# Nanobody substitutions against a right-handed beta helix protein

The target was a right-handed beta helix domain-containing protein from unclassified Acidobacteriota.

Target sequence: MQTVKAFVVGALAGTALMLSATSAHGEDISGTIVRTLMLSENTRLIGDVTCNVTGAPCIAFGAPNIALNLNGFTLTGPNDAATGCKGTSVGTETGISTNGQSNVGVRGPGVVQRFQGDGILFLGTAKGWVQGVTTTTNCMSGIRINPTSSGISVESNVSVRNGAAAAACGGI

Starting nanobody, numbered sequentially along the chain: EVQLVESGGGLVQPGRSLTLSCAASGFTFSSSFNGWYRQAPGKQRELVAAILGTVTFYADSVKGRFTISRDNAKNSIYLQMNSLRPEDTALYYCAADVFSRSQFYWGQGTQVTVSS

Predicted structure:
């Protein structure tokens, strides 16, 4: 699978603006996230991702009309696998937040796990989707759709052992 | 009891600024999703600006002109509205998704009118 990066080079020092050449442009990510990663383009995992972000989402959409492709990998939050949630949740520490962006979504296969809040949170999003994703051991819902989101398609997902009963379309 | 109380609306001329405030009681803004919504006559309510933890959102129509902020000590959020235009005329609502209660709350709304 090929990754294509888009480069935008401003007119600094007389350089020409470089424009994206293909519709396959996107970012590849792996490793550790320590501050919210704001997505500005189609993004896919090329390895497992560990999140050590406190008080904020791990990944948030920063532009409309883009997708996050888990690409068969796992996004893991800061919960200790041995101790789990212990009755404590931190709703701001969601795995993936749509962050008010419309026409955005998350594509599986892949796993979103061990976040202190929801695994995937739709916030103020018109037209969104999540397909083929496993959400597990998150302290709140696996997938949560807030009341001001609309047109959200939830297909072929698995929600298990999340907080207060994470159904595929569930909130708390 | 959860309450959201907006203030700061009014009548202003185009190009001027206003600051909206929303004070919360019964929960803390730092542990919730917080947003400003607006509804113009005959239109649907739209999300204008929001904050979740340290992450912010702005609708395209207000980006660069409006700024959301949160003051945790005062348990309040603000919307600084600069370079106001007639199309910003609307009833502005403070809202919160309070995770500990699994409940979404609305304020009463404060009117902003931008007119010559």

None of these binders was made or assayed; all structures and binding outcomes were computed predictions.

## CDR2 and neighbouring CDR1

Trial 1 made V55A in CDR2, where the binder's Val55 rested against target Thr36, Met38 and Pro57. The parent, meaning the best design so far, was predicted to remain by far the better binder. The variant had no reliable pose, which suggested that alanine was too small to fill this patch.

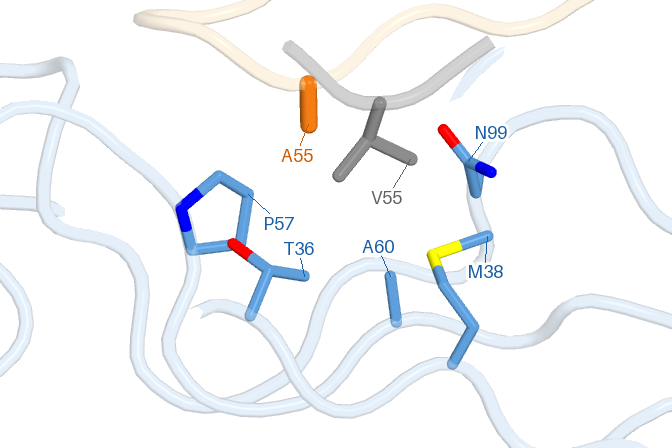
V55A by target Thr36, Met38 and Pro57, with the old side chain gray, the new one orange and target residues blue. In every panel, a dashed line is a polar contact in that particular model; the discussion ignores those that don't recur across predictions.

Trial 2 enlarged the same valine with V55L. The prediction was a regression from the parent. Leucine reached the same three residues and binder Thr54 gained a backbone hydrogen bond to target Gly55, but binder Thr56 lost its bond to target Asn99, and contacts with target Gln101 and Leu121 went too. The longer side chain probably shifted the loop.

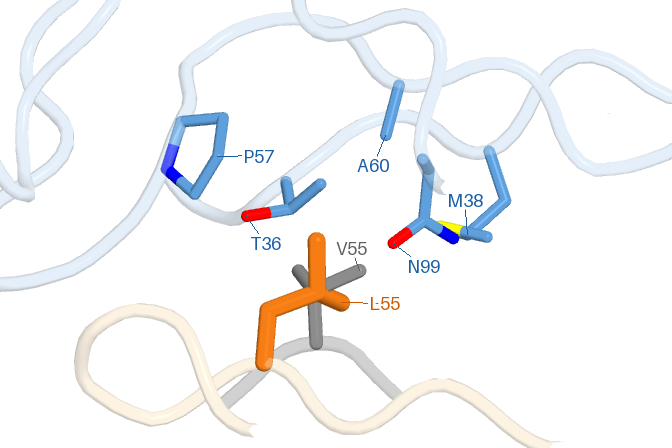
V55L beside target Thr36, Met38, Pro57 and Asn99.

Trial 3 combined S31T in CDR1 with G53L in CDR2. Both original residues grazed target Thr92, and Gly53 also brushed target Gly55 and Ala56. The pair gave a far worse predicted binder. No dependable pose emerged; leucine may have crowded a turn that needed glycine, but neither substitution was tried alone.

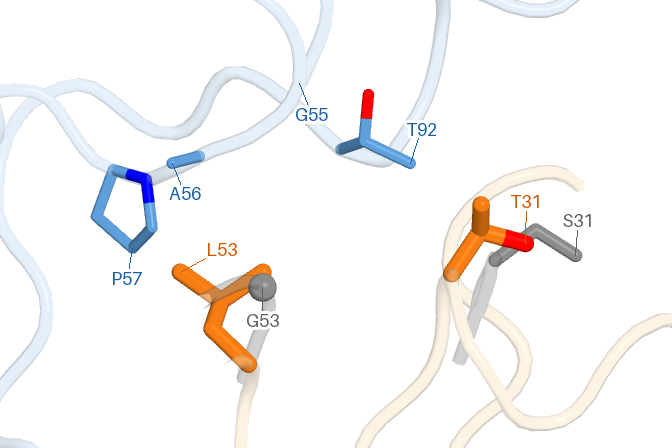
S31T and G53L near target Gly55, Ala56, Pro57 and Thr92.

Trial 4 paired L52M and T54V. Binder Leu52 lay against target Pro57 and Thr92, while binder Thr54 skimmed target Gly55 and Ala56. The variant was flagged as probably looser than the parent in the model. Methionine added target Leu121 and Leu123, valine only grazed Ala56, and binder Phe99 reached target Arg144. These extra contacts did not explain the decline.

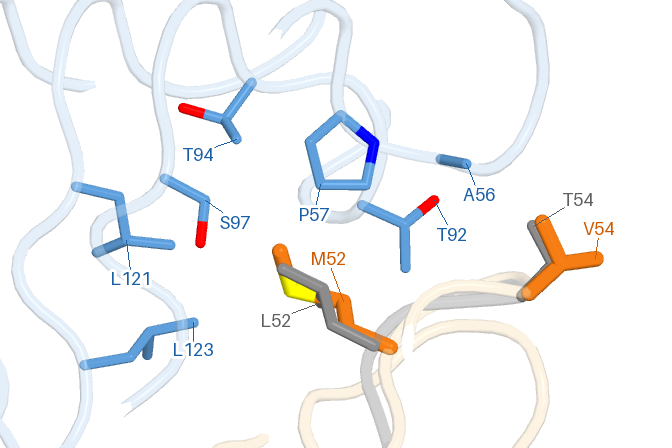
L52M and T54V with target Ala56, Pro57, Thr92, Leu121 and Leu123.

Trial 5, V55Q, replaced the valine facing target Thr36, Met38 and Pro57. The parent was expected to bind far better. The variant could not be placed with confidence, perhaps because a long, polar amide suited the nonpolar methionine and proline poorly.

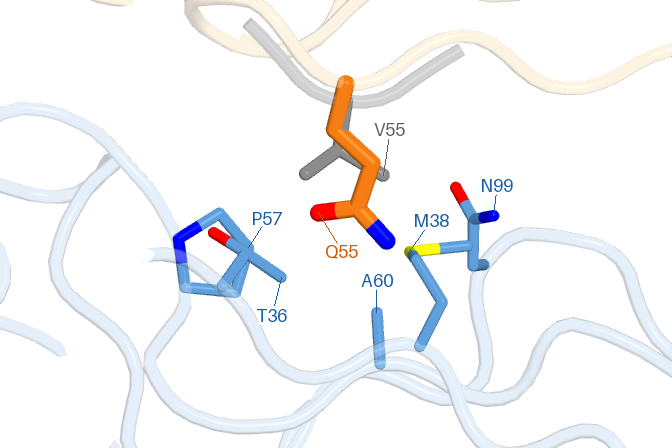
V55Q laid onto the parent's pose, near target Thr36, Met38 and Pro57.

Trial 6 made F57L, where the binder's ring lay along the target loop of Asn99, Gly100 and Gln101. It registered as a large regression in predicted binding. No pose was trustworthy, but a branched side chain plausibly covered this loop less well than a flat ring.

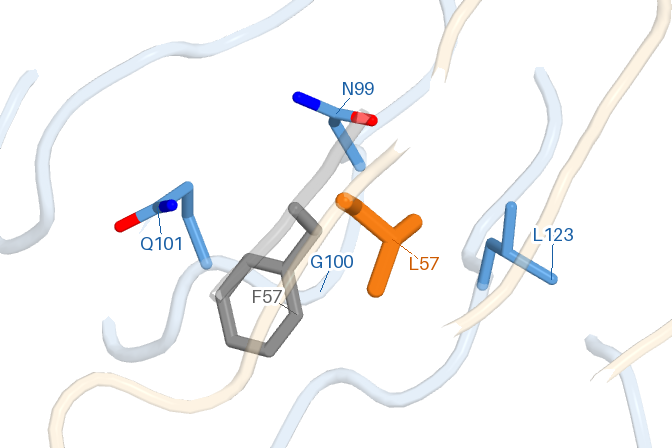
F57L beside target Asn99, Gly100, Gln101 and Leu123.

## CDR3 and the surface around target Arg144

Trial 7 joined D97E and S102I in CDR3. Binder Asp97 formed a salt bridge with target Arg144, and binder Ser102 had no stable contact. The result was a worse binder by prediction. Glu97 lost the bridge and only brushed the target, while Ile102 leaned on Arg144 and binder Leu52 reached target Leu123. The added packing may not have repaid the lost charge pairing, though the two effects were not separated.

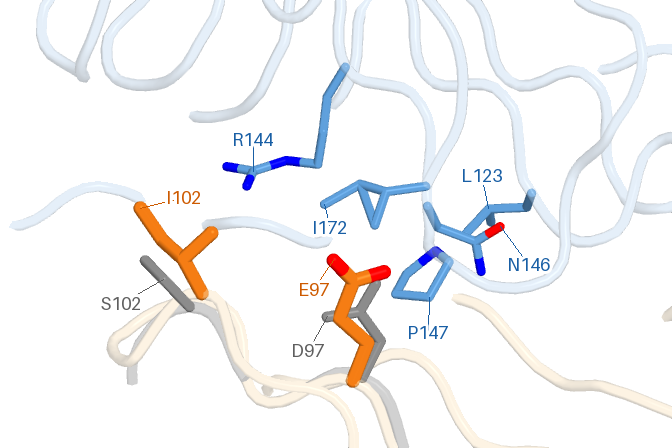
D97E and S102I near target Leu123, Arg144, Asn146 and Pro147.

Trial 8, Q103E, changed a CDR3 glutamine that had no lasting contact with the target. The model marked it as probably tighter, and it became the parent. Glu103 made no lasting contact either, so contacts did not account for the gain; a longer-range effect of its charge was one possibility.

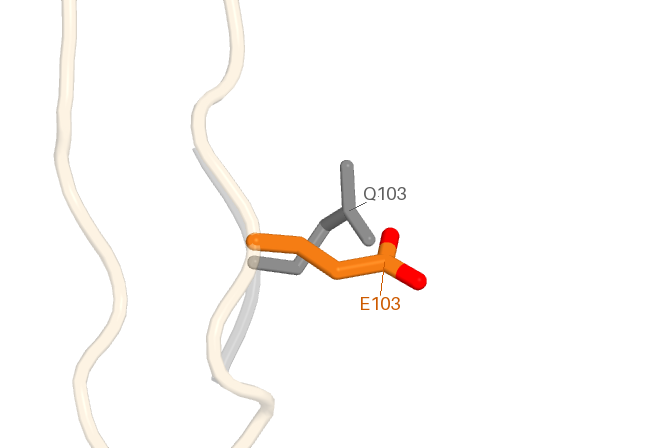
Q103E, with no target residue close enough to draw.

Trial 9 combined F33M in CDR1 with F99L in CDR3. Phe33 touched target Leu123, and Phe99 covered target Gly91, Thr92, Leu121 and Met140. The variant was predicted to outperform the parent, and both substitutions were carried forward. Met33 kept Leu123, while Leu99 kept Gly91 and Leu121 and made a backbone hydrogen bond to target Arg144. Binder Ser102 also bonded to Arg144, and binder Asp97 to target Asn146. Less bulk may have let CDR3 settle closer, but the credit belonged to the pair.

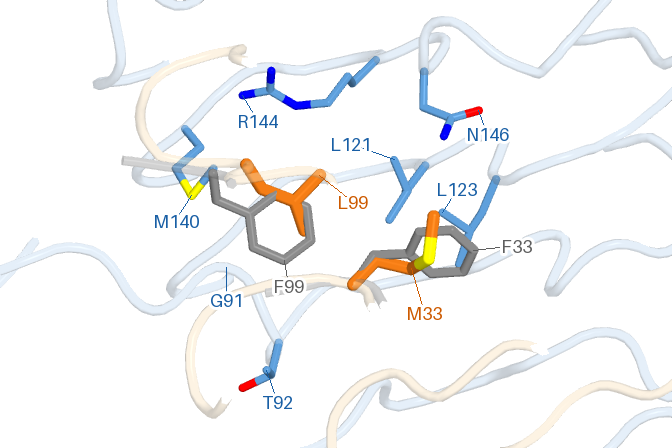
F33M and F99L among target Gly91, Leu121, Leu123 and Arg144.

## CDR2 and the target loops at Thr36 and Asn99

Trial 10 made V55Q and D97S, replacing the valine on target Thr36, Met38 and Pro57 and the aspartate bonded to target Asn146. Computed binding fell far below the parent's. The nanobody took a different pose, with Gln55 against target Arg35 and Ser97 just reaching target Leu123. Disturbing both loops probably left too little to hold the earlier orientation.

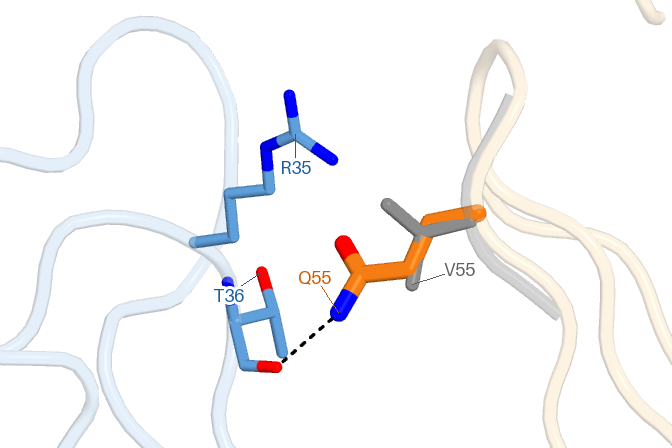
V55Q near target Arg35 and Thr36, with the parent laid onto the new pose.

Trial 11, F57Y, added a hydroxyl to the ring lying on target Asn99, Gly100 and Gln101. Predicted binding was about the same, and the parent was retained. Tyrosine kept all three contacts, suggesting that the ring mattered and the hydroxyl added little.

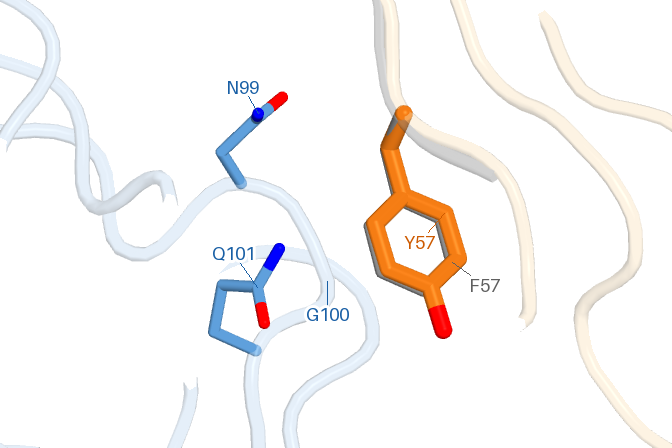
F57Y against target Asn99, Gly100 and Gln101.

Trial 12 exchanged that same ring for serine with F57S. It was flagged as likely to bind far more loosely in the prediction. Ser57 touched target Asn99 and hydrogen-bonded to its backbone, but lost Gly100 and Gln101. The bond apparently could not replace the ring's broad surface.

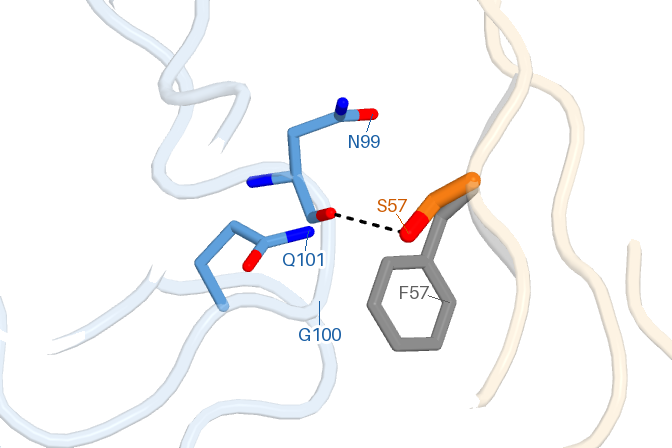
F57S beside target Asn99, Gly100 and Gln101.

Trial 13 made T54Y, where the binder's threonine had only skimmed target Gly55 and Ala56. This variant was expected to bind better than the parent and replaced it. Tyr54 lay against target Arg35, Thr36 and Ala56 and hydrogen-bonded to both the backbone and side chain of Thr36. The ring probably spanned a gap that threonine could not, bringing a hydroxyl within bonding reach.

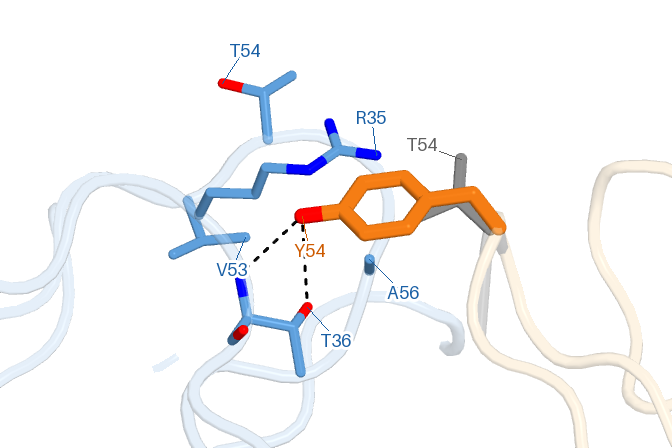
Binder substitution T54Y with target Arg35, Thr36 and Ala56.

## Aromatic and polar contacts across CDR2 and CDR3

Trial 14 combined Y54T with F104A. Binder Tyr54 engaged target Arg35, Thr36 and Ala56, and Phe104 in CDR3 sat on target Pro147 and Thr148. The prediction showed a large regression. Thr54 again made only glancing contact, and Ala104 kept just Pro147. Binder Leu99 lost target Leu121, although Asp97 gained packing against target Asn146. Removing each ring likely contributed.

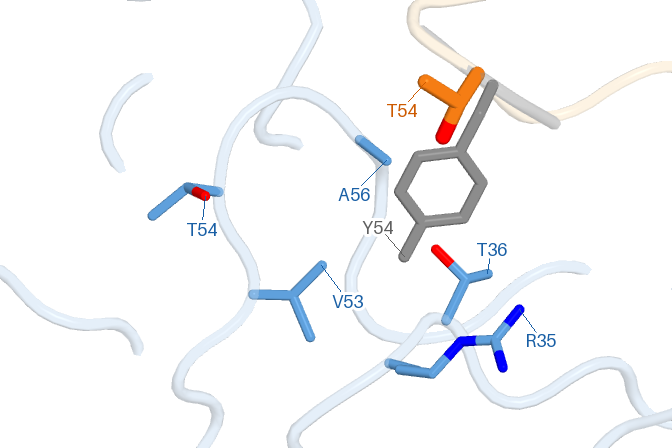
Y54T near target Arg35, Thr36 and Ala56.

Trial 15, F104L, changed only the ring on target Pro147 and Thr148. It gave a far worse modelled binder. Leu104 held Pro147 but not Thr148, and binder Leu99 lost both target Leu121 and its bond to target Arg144. Phenylalanine therefore seemed to help position the rest of CDR3.

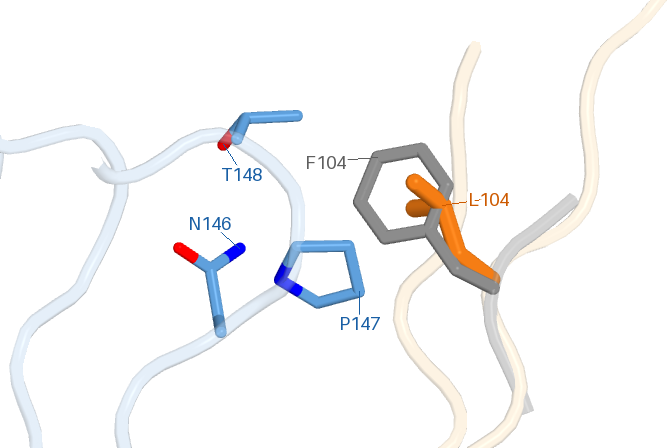
F104L beside target Asn146, Pro147 and Thr148.

Trial 16 repeated F57L in the current parent, whose ring still covered target Asn99, Gly100 and Gln101. The model flagged it as probably far looser. Leucine traded Gln101 for target Leu123. Binder Thr56 and Asp97 lost their hydrogen bonds, and Leu99 lost target Leu121, suggesting that the ring helped seat both loops.

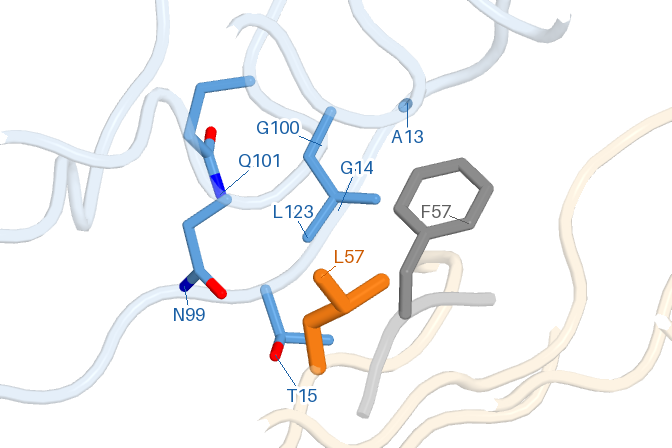
F57L with target Asn99, Gly100, Gln101 and Leu123.

Trial 17 paired F57S, at that same ring, with L99W, at the leucine touching target Gly91 and Leu121 and bonded to Arg144. The parent was predicted to remain much the stronger binder. Ser57 again held only target Asn99, while Trp99 lay on target Val90, Gly91 and Met140. CDR3's hydrogen bonds to target Arg144 and Asn146 disappeared, as did binder Leu52's contact with target Leu123. Tryptophan may have displaced CDR3, but F57S alone had already been very costly.

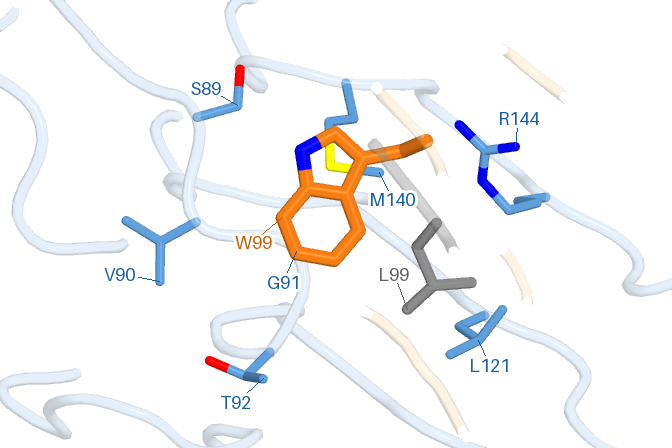
L99W among target Val90, Gly91, Leu121, Met140 and Arg144.

Trial 18, D97N, neutralized the aspartate bonded to target Asn146. Predicted binding regressed from the parent's. Asn97 kept the bond, but binder Tyr37 lost its hydrogen bond to target Thr148, Leu52 lost target Leu123, and Phe57 lost target Gln101. Binder Leu47 and Leu99 gained target Leu123 and Met140, respectively. The negative charge probably mattered near target Arg144, even without a direct salt bridge.

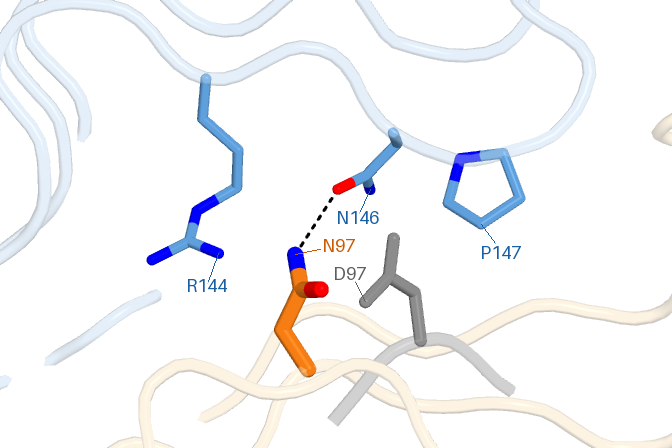
D97N near target Arg144, Asn146 and Pro147.

## The whole interface

The best design came from trial 13. It carried F33M, T54Y, F99L and Q103E and was predicted to bind far better than the start.

Final sequence: EVQLVESGGGLVQPGRSLTLSCAASGFTFSSSMNGWYRQAPGKQRELVAAILGYVTFYADSVKGRFTISRDNAKNSIYLQMNSLRPEDTALYYCAADVLSRSEFYWGQGTQVTVSS

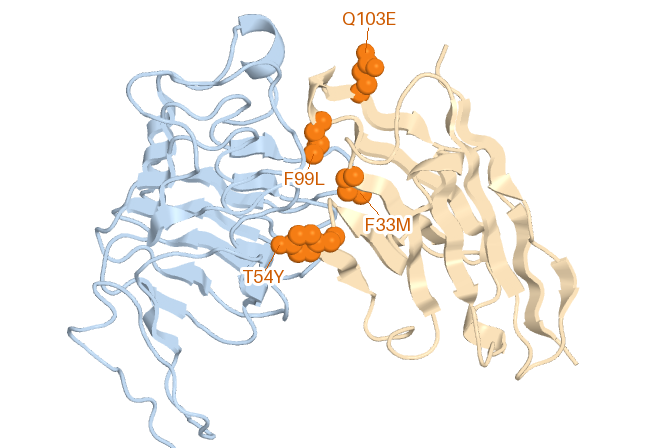
The final complex, with the target pale blue, the binder pale orange and side chains that differ from the start as orange spheres.

In the binder's CDR2, the predictions favored tyrosine at 54 to reach target Thr36, compact valine at 55 against target Met38 and Pro57, and phenylalanine or tyrosine at 57 along target Asn99 to Gln101. In CDR3, they favored aspartate at 97 near target Arg144 and Asn146, phenylalanine at 104 on target Pro147 and Thr148, and glutamate at 103 despite its lack of steady contact. Met33 and Leu99 were preferred as a pair over the target's nonpolar Leu123 and Leu121.

The predictions argued against shrinking or lengthening Val55, removing the rings at 57 or 104, and neutralizing Asp97. Leucine at 53 and tryptophan at 99 were also suspect, though each was tried only alongside another substitution.